Binder edits against a Flavobacterium MORN repeat variant

The target was a MORN repeat variant from Flavobacterium, possibly a single domain of the full protein. Its site comprised several strands, their neighboring loops and an adjacent helical surface. All structures and effects on binding described here were computed, and none was measured.

Target sequence: MKHLKIIILLLYSILSNGQENYSELKNQLSEIENYTKFIDSTSKEHKEGIAEGPIIYKNLFRKNGGWDAYYLSDNGNNPLRIKYSQTGFKTVETYKLYYKNSKLIYAEFVEEYLNKKSKTNQTRFYFQNGNLINQTNIETSNLDLNELLREEKRIKEYYYKK

Starting minibinder, 85 residues: MVEVLEKWILDPKEGAIAYRLKVDNPKYKEISDLVVIAKKLGELYNVNVYVRRKIPNGAYQYERVRWRKLPEEVREKIIEAVKKL

The predicted pose of the binder on its target:
Amino acid sequence: MKHLKIIILLLYSILSNGQENYSELKNQLSEIENYTKFIDSTSKEHKEGIAEGPIIYKNLFRKNGGWDAYYLSDNGNNPLRIKYSQTGFKTVETYKLYYKNSKLIYAEFVEEYLNKKSKTNQTRFYFQNGNLINQTNIETSNLDLNELLREEKRIKEYYYKK
Amino acid sequence: MVEVLEKWILDPKEGAIAYRLKVDNPKYKEISDLVVIAKKLGELYNVNVYVRRKIPNGAYQYERVRWRKLPEEVREKIIEAVKKL
């Protein structure tokens, strides 16, 4: 009886710690999502720049595409939100990038297949203090974290020098 | 007339190549001196276009040009140049 009570208390402690970590993560994700909604709802109060250009394939039989981006900035010319789209081979690829204090806090990657009726593949990335804290669609995503961060840097630097 | 004057490797690790183009056409004086940056991303090139302007202190200022605002003959020349990479 004494050993069983001790085992039960140990199991309770382990389960309780797991619940607290899950609840903290859920709160962090919700705070990030609320911030992105706040940025979207207040976007008309900020300047939004536009950049665009071609996507050129070396393959002569591949049709060229295009890219465009919208850069929402605060009054100090720091990023708040970037919406970037480009035409891939068989897809349209879209990034939505949200920033707080000039740091990436949320990224959404959407891959829409042109020849597959309404087929869409979406991946979401959540960051806190520069660290990935959550990612959806890990097993079917065509974009991993390293690729996202390289693309985020490239897309941001098209508009925000240095 | 649209002429490619220079080509250089801007950043070999990032796969970035730059072109300088002269657009010698009185109709398009505002875009007479262009810098085109092509960044290789796998099987494709992502292209940015800038107009270069000399400022009074002798340095150059670069201003992004919207692709859809470029004349067709300028766009075709840029595409041709990038496809030869």

Each mutant was made from the best design so far, called the reference, and compared with it.

With W67V, the binder's predicted hold on the target was far looser. In the reference, binder Trp67 sat in a loop and lay against target Glu52, Gly53 and Pro54. The mutant could not be placed reliably on the target. A broad indole ring can cover the backbone exposed at a glycine, and valine was probably too small to do so.

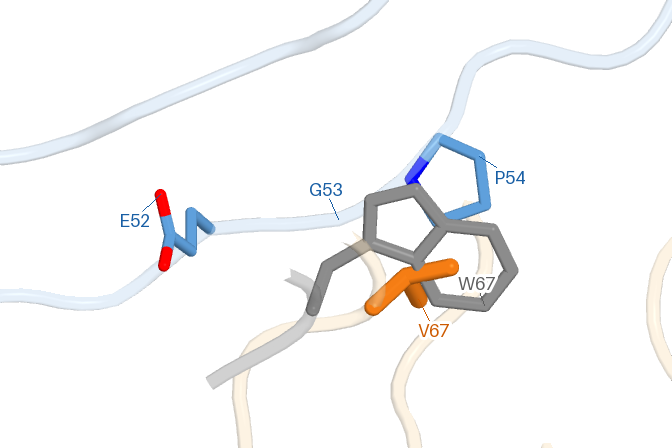
W67V laid onto the reference pose near target Glu52, Gly53 and Pro54, with the old side chain gray, the new one orange and target residues blue. These views use one predicted model apiece and draw its polar contacts as dashes; the text goes by what most predictions agree on, which may be fewer bonds.

For the K83Y mutant, the computed strength of binding shrank. Lys83, in the binder's helix, had touched target Ile56 and hydrogen-bonded to target Asn64 and the Tyr57 backbone. Tyrosine kept only the Ile56 contact, and the binder shifted on the target. A flexible amine may have suited these polar partners better than a rigid ring.

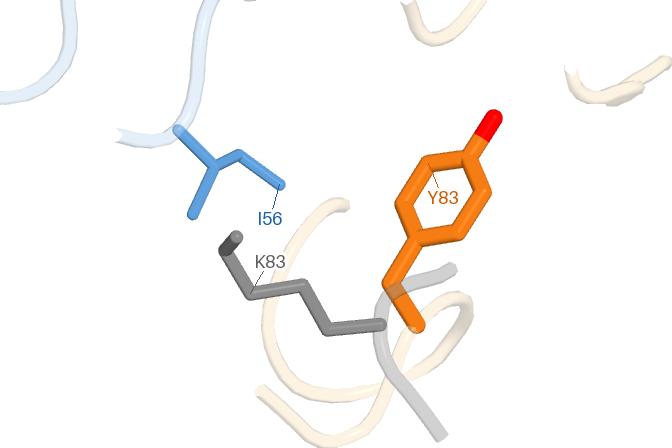
K83Y beside target Ile56, with the old binder laid onto the new pose.

Applied together, L44W and N46S were predicted to be detrimental to binding. Both lay in the binder's fourth strand. Trp44 kept leucine's contacts with target Ile55 and Tyr57 and added Arg154. Binder Asn46 had hydrogen-bonded to target Trp67, Tyr84 and Tyr158, whereas serine only grazed target Pro54. Binder Val47 also lost its backbone hydrogen bonds to the target. The lost polar network was a plausible cause, although neither edit was tested alone.

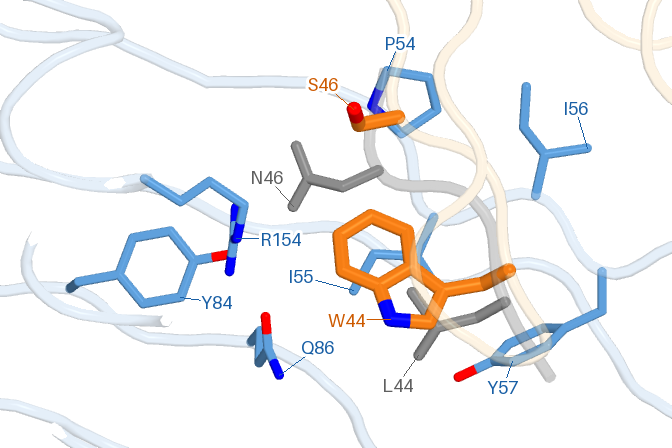
L44W and N46S among target residues including Pro54, Ile55, Tyr57, Tyr84 and Arg154.

The mutant carrying N48M and I79L had far lower predicted affinity than the reference. Asn48, in the binder's fourth strand, had rested against target Trp67 and Tyr158, while Ile79 in its helix met target Ile56. No dependable bound arrangement emerged, so the loss could not be assigned to either edit.

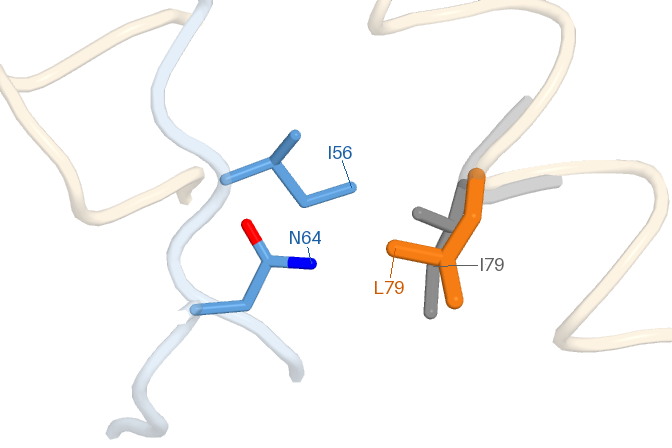
I79L laid onto the reference pose near target Ile56 and Asn64.

R66P made modelled binding weaker. The binder's loop residue Arg66 had lain against target Ile50 and formed a salt bridge with target Glu52. Proline, short and uncharged, only brushed that glutamate. Some contacts appeared elsewhere, but binder Asn46 lost its hydrogen bonds to target Trp67 and Tyr158, suggesting that the cost extended beyond the loop.

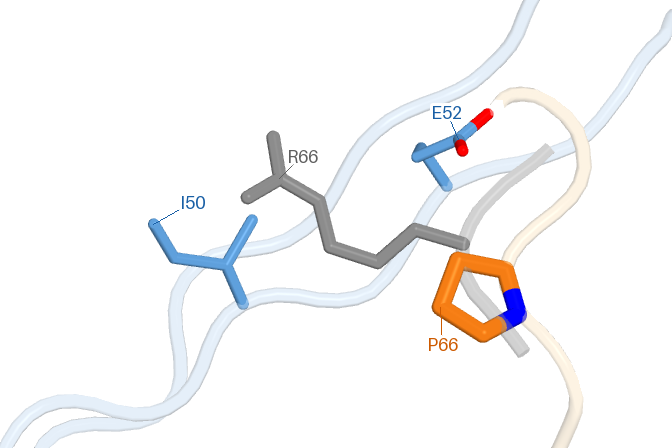
R66P beside target Ile50 and Glu52.

R66K was computed to be strongly unfavorable for binding. Lysine preserved the positive charge, yet the mutant had no trustworthy placement. Charge alone therefore seemed insufficient, and arginine's reach and flat guanidinium group may have mattered at target Ile50 and Glu52. The contacts did not explain why lysine fared worse than proline.

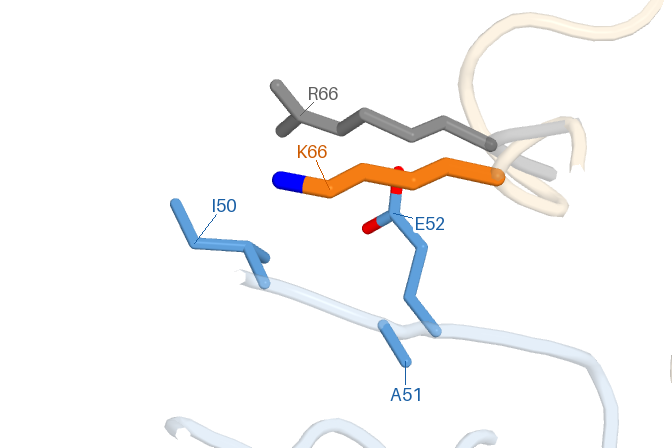
R66K laid onto the reference pose near target Ile50, Ala51 and Glu52.

With L41K and N48S, the predicted hold on the target was tighter, and this mutant became the reference. Leu41, in the binder's third strand, had leaned on target Arg154, whereas lysine formed a salt bridge with target Glu93. Binder Ser48 kept asparagine's contact with target Tyr158 but not with target Trp67. Elsewhere, binder Lys39 gained a salt bridge with target Glu151. Better charge pairing may have outweighed some new like-charge approaches and the contacts lost by binder Asn46, though neither edit could be credited separately.

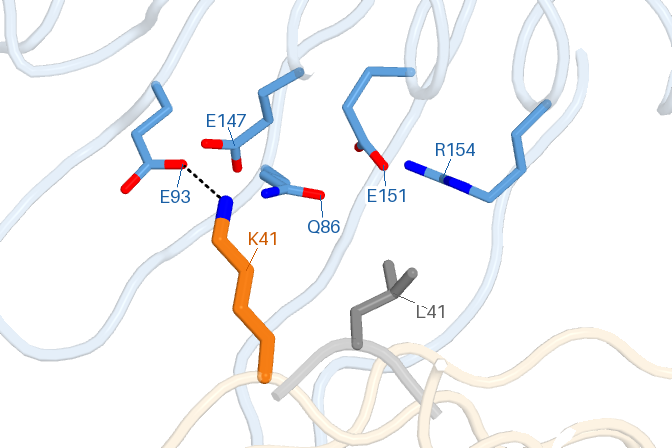
L41K among target Gln86, Glu93, Glu147, Glu151 and Arg154.

For V82S, the predicted strength of binding shrank sharply. Val82, in the binder's helix, had joined binder Val47 and Ile79 around target Ile56. The serine mutant gave no reliable complex. A small polar side chain probably suited this hydrophobic cluster poorly, and it may also have unsettled the helix's own packing.

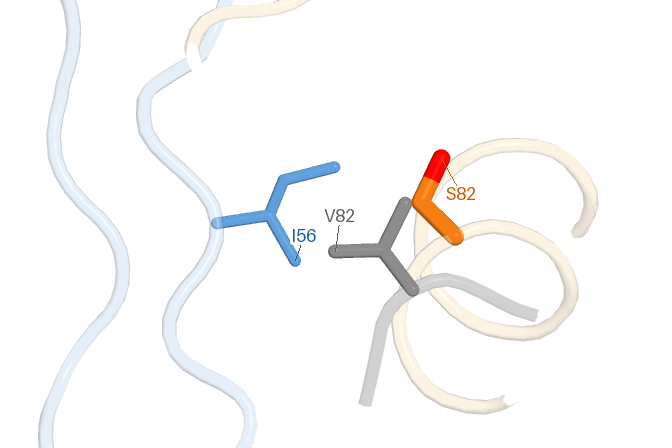
V82S beside target Ile56.

Applied to this binder, Y45I was predicted to be neutral for binding, and it was not kept. Like tyrosine, isoleucine in the fourth strand made a backbone hydrogen bond with target Ile56 and touched target Lys58. Its preference for strands may have helped it substitute. Other contacts rearranged, with binder Lys41 switching from target Glu93 to Glu147.

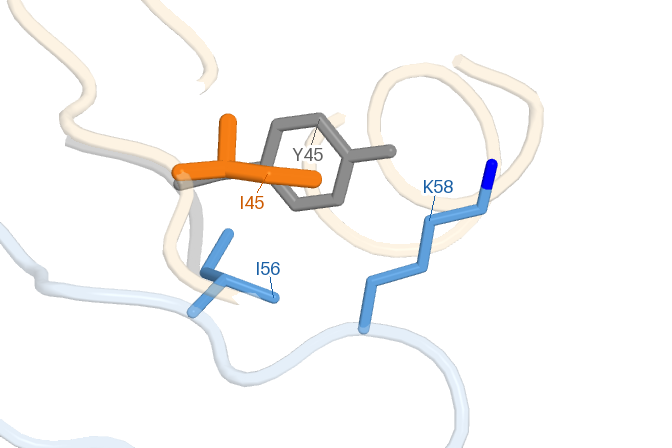
Y45I beside target Ile56 and Lys58.

The mutant combining Y45K and S48Y had much lower computed affinity than the reference. Binder Tyr45 had contacted target Ile56 and Lys58, and binder Ser48 had met target Tyr158. The mutant's position on the target was too uncertain to interpret. Repulsion from target Lys58 and crowding at target Tyr158 were both possible, but could not be separated.

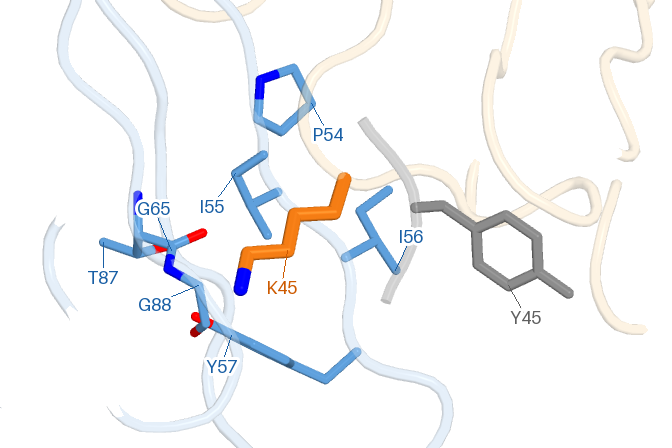
Y45K laid onto the reference pose near target residues including Pro54, Ile55, Ile56 and Tyr57.

Y45M made predicted binding much weaker. Methionine kept the backbone hydrogen bond, but its packing moved from target Lys58 to Ile56. Binder Lys83 lost hydrogen bonds to the target backbone at Tyr57 and Asn59, and binder Lys41 again switched partners. Aromatic or beta-branched residues may have supported this strand better, although the contacts did not fully explain so large a loss.

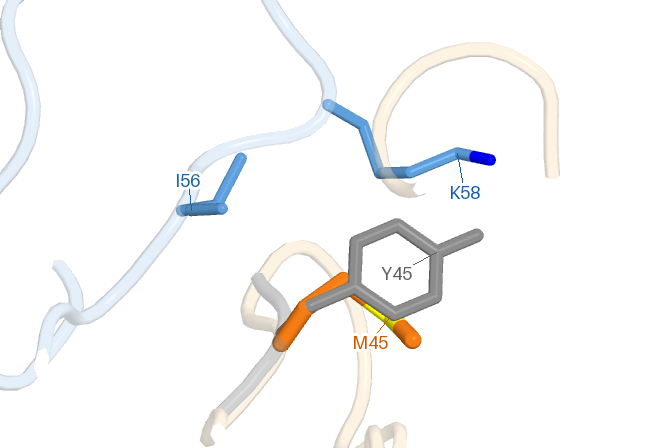
Y45M beside target Ile56 and Lys58.

Y19F was computed to be favorable for binding and was carried into the reference. Neither residue at this position in the binder's second strand made steady contact with the target. Binder Lys41, however, gained a salt bridge with target Glu147 while keeping Glu93. Removing the hydroxyl may have adjusted packing within the binder, making any benefit indirect.

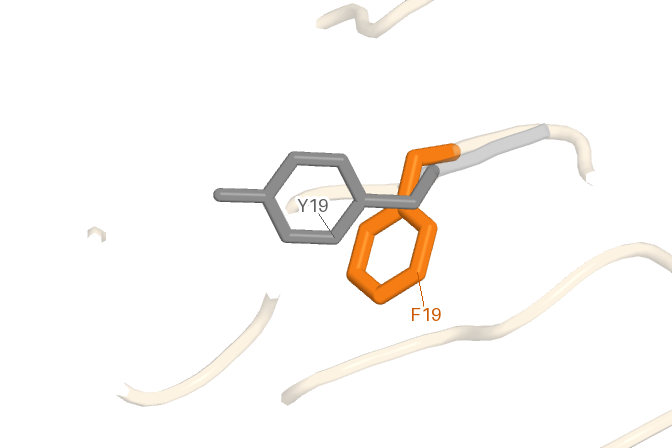
Y19F, with no target residue close enough to be drawn.

With R64P, the modelled hold was tighter, and this mutant became the reference. Arg64, in the binder's fifth strand, had touched target Tyr158 and Tyr159 and hydrogen-bonded to the latter's backbone. Proline kept only the Tyr158 contact, and binder Lys83 lost its bonds to the target backbone. In exchange, the backbones of binder Val49 and Trp67 gained hydrogen bonds to target Tyr158 and Glu52, respectively, and binder Arg66 regained target Ile50. Proline's rigidity may have positioned the following loop against the target strand.

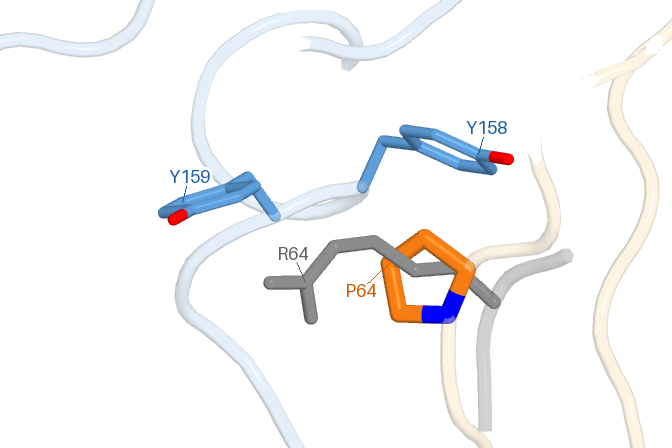
R64P beside target Tyr158 and Tyr159.

For L44I, the predicted strength of binding persisted, and the reference stayed unchanged. Isoleucine retained leucine's contacts with target Ile55, Tyr57 and Gly88 and added Phe89, while binder Lys41 lost its bridge to target Glu93. This largely hydrophobic patch appeared to accept either isomer.

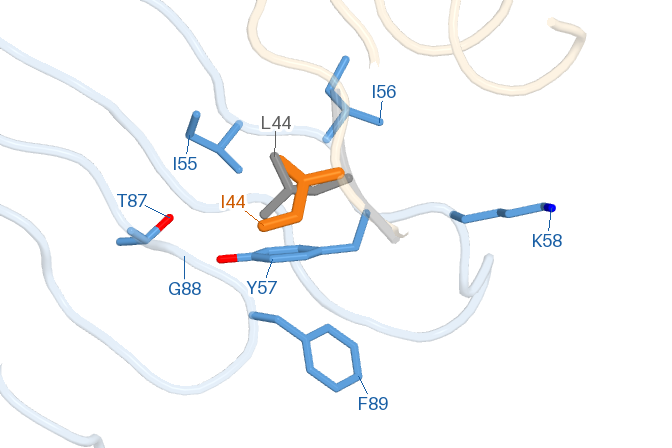
L44I among target residues including Ile55, Tyr57, Gly88 and Phe89.

Applied to the reference, Q61R was expected to be neutral for binding and was not retained. Gln61, in the binder's fifth strand, had only skimmed target Lys162, and arginine found no lasting partner. The position seemed too peripheral for the added charge to matter.

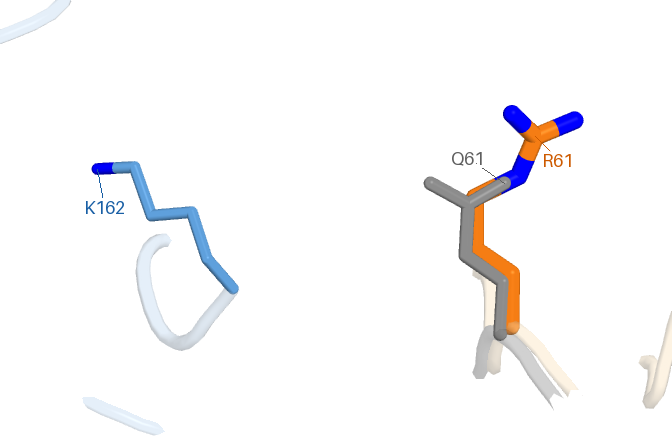
Q61R near target Lys162.

The E43Q mutant had predicted affinity similar to the reference and was set aside. In this binder loop, both residues made a backbone hydrogen bond with target Lys58 and rested on target Phe89. Neither interaction required a negative charge, which probably explained the tolerance.

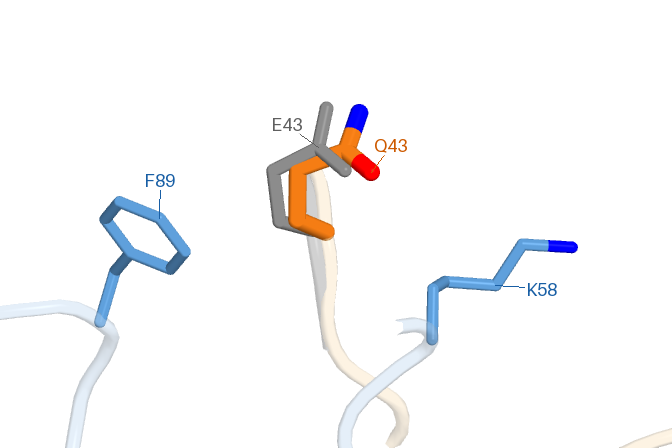
E43Q beside target Lys58 and Phe89.

V49A made computed binding essentially no different, so valine stayed. This residue in the binder's fourth strand hydrogen-bonded to target Tyr158 through its backbone, and alanine did the same despite its smaller side chain.

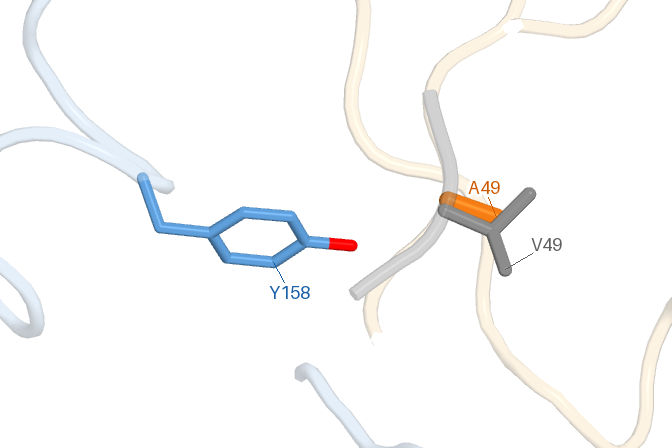
V49A beside target Tyr158.

K7E had no clear predicted effect on binding and was not carried forward. It reversed a charge in the binder's first strand, where neither lysine nor glutamate consistently reached the target.

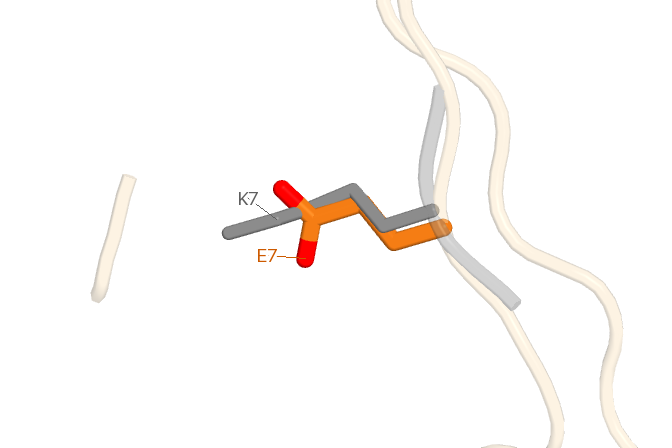
K7E, with no target residue close enough to be drawn.

The best design overall carried Y19F, L41K, N48S and R64P. It was predicted to bind far better than the starting design, and its interface was modelled with confidence.

Final sequence: MVEVLEKWILDPKEGAIAFRLKVDNPKYKEISDLVVIAKKKGELYNVSVYVRRKIPNGAYQYEPVRWRKLPEEVREKIIEAVKKL

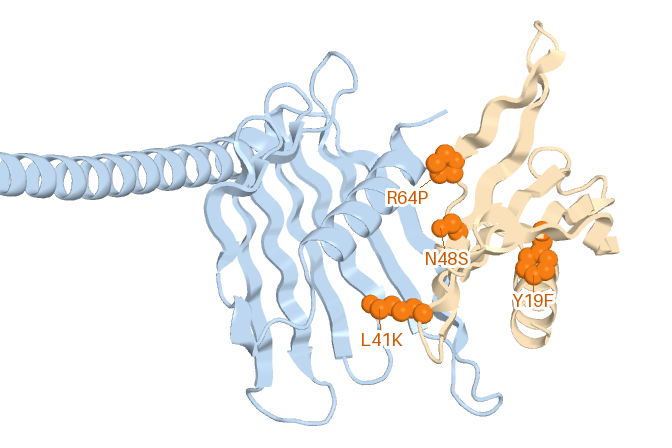
The whole final complex, with the target pale blue, the binder pale orange and side chains that differ from the start shown as orange spheres.

The predictions favored a binder whose backbone paired with target Glu52, Pro54, Ile56 and Lys58, through binder positions 67, 47, 45 and 43. Along the binder's fourth strand, they favored leucine or isoleucine at 44, tyrosine or isoleucine at 45, and a hydrogen-bonding asparagine at 46. Hydrophobic binder Val47, Ile79 and Val82 surrounded target Ile56, with binder Lys83 alongside. In the binder's loop, the preferred residues were arginine at 66 for target Ile50 and Glu52, and tryptophan at 67 over target Gly53 and Pro54.

The predictions also favored proline at binder position 64, phenylalanine at 19, and lysine at 41 facing the target's glutamates, tested together with a small serine at 48. They argued against replacing binder Trp67 with a small residue, making Val82 polar, exchanging Arg66 even for lysine, or placing methionine at 45 or tyrosine at 83. Bulky residues at binder position 48 and serine at 46 were also suspect, though they appeared only in combined edits.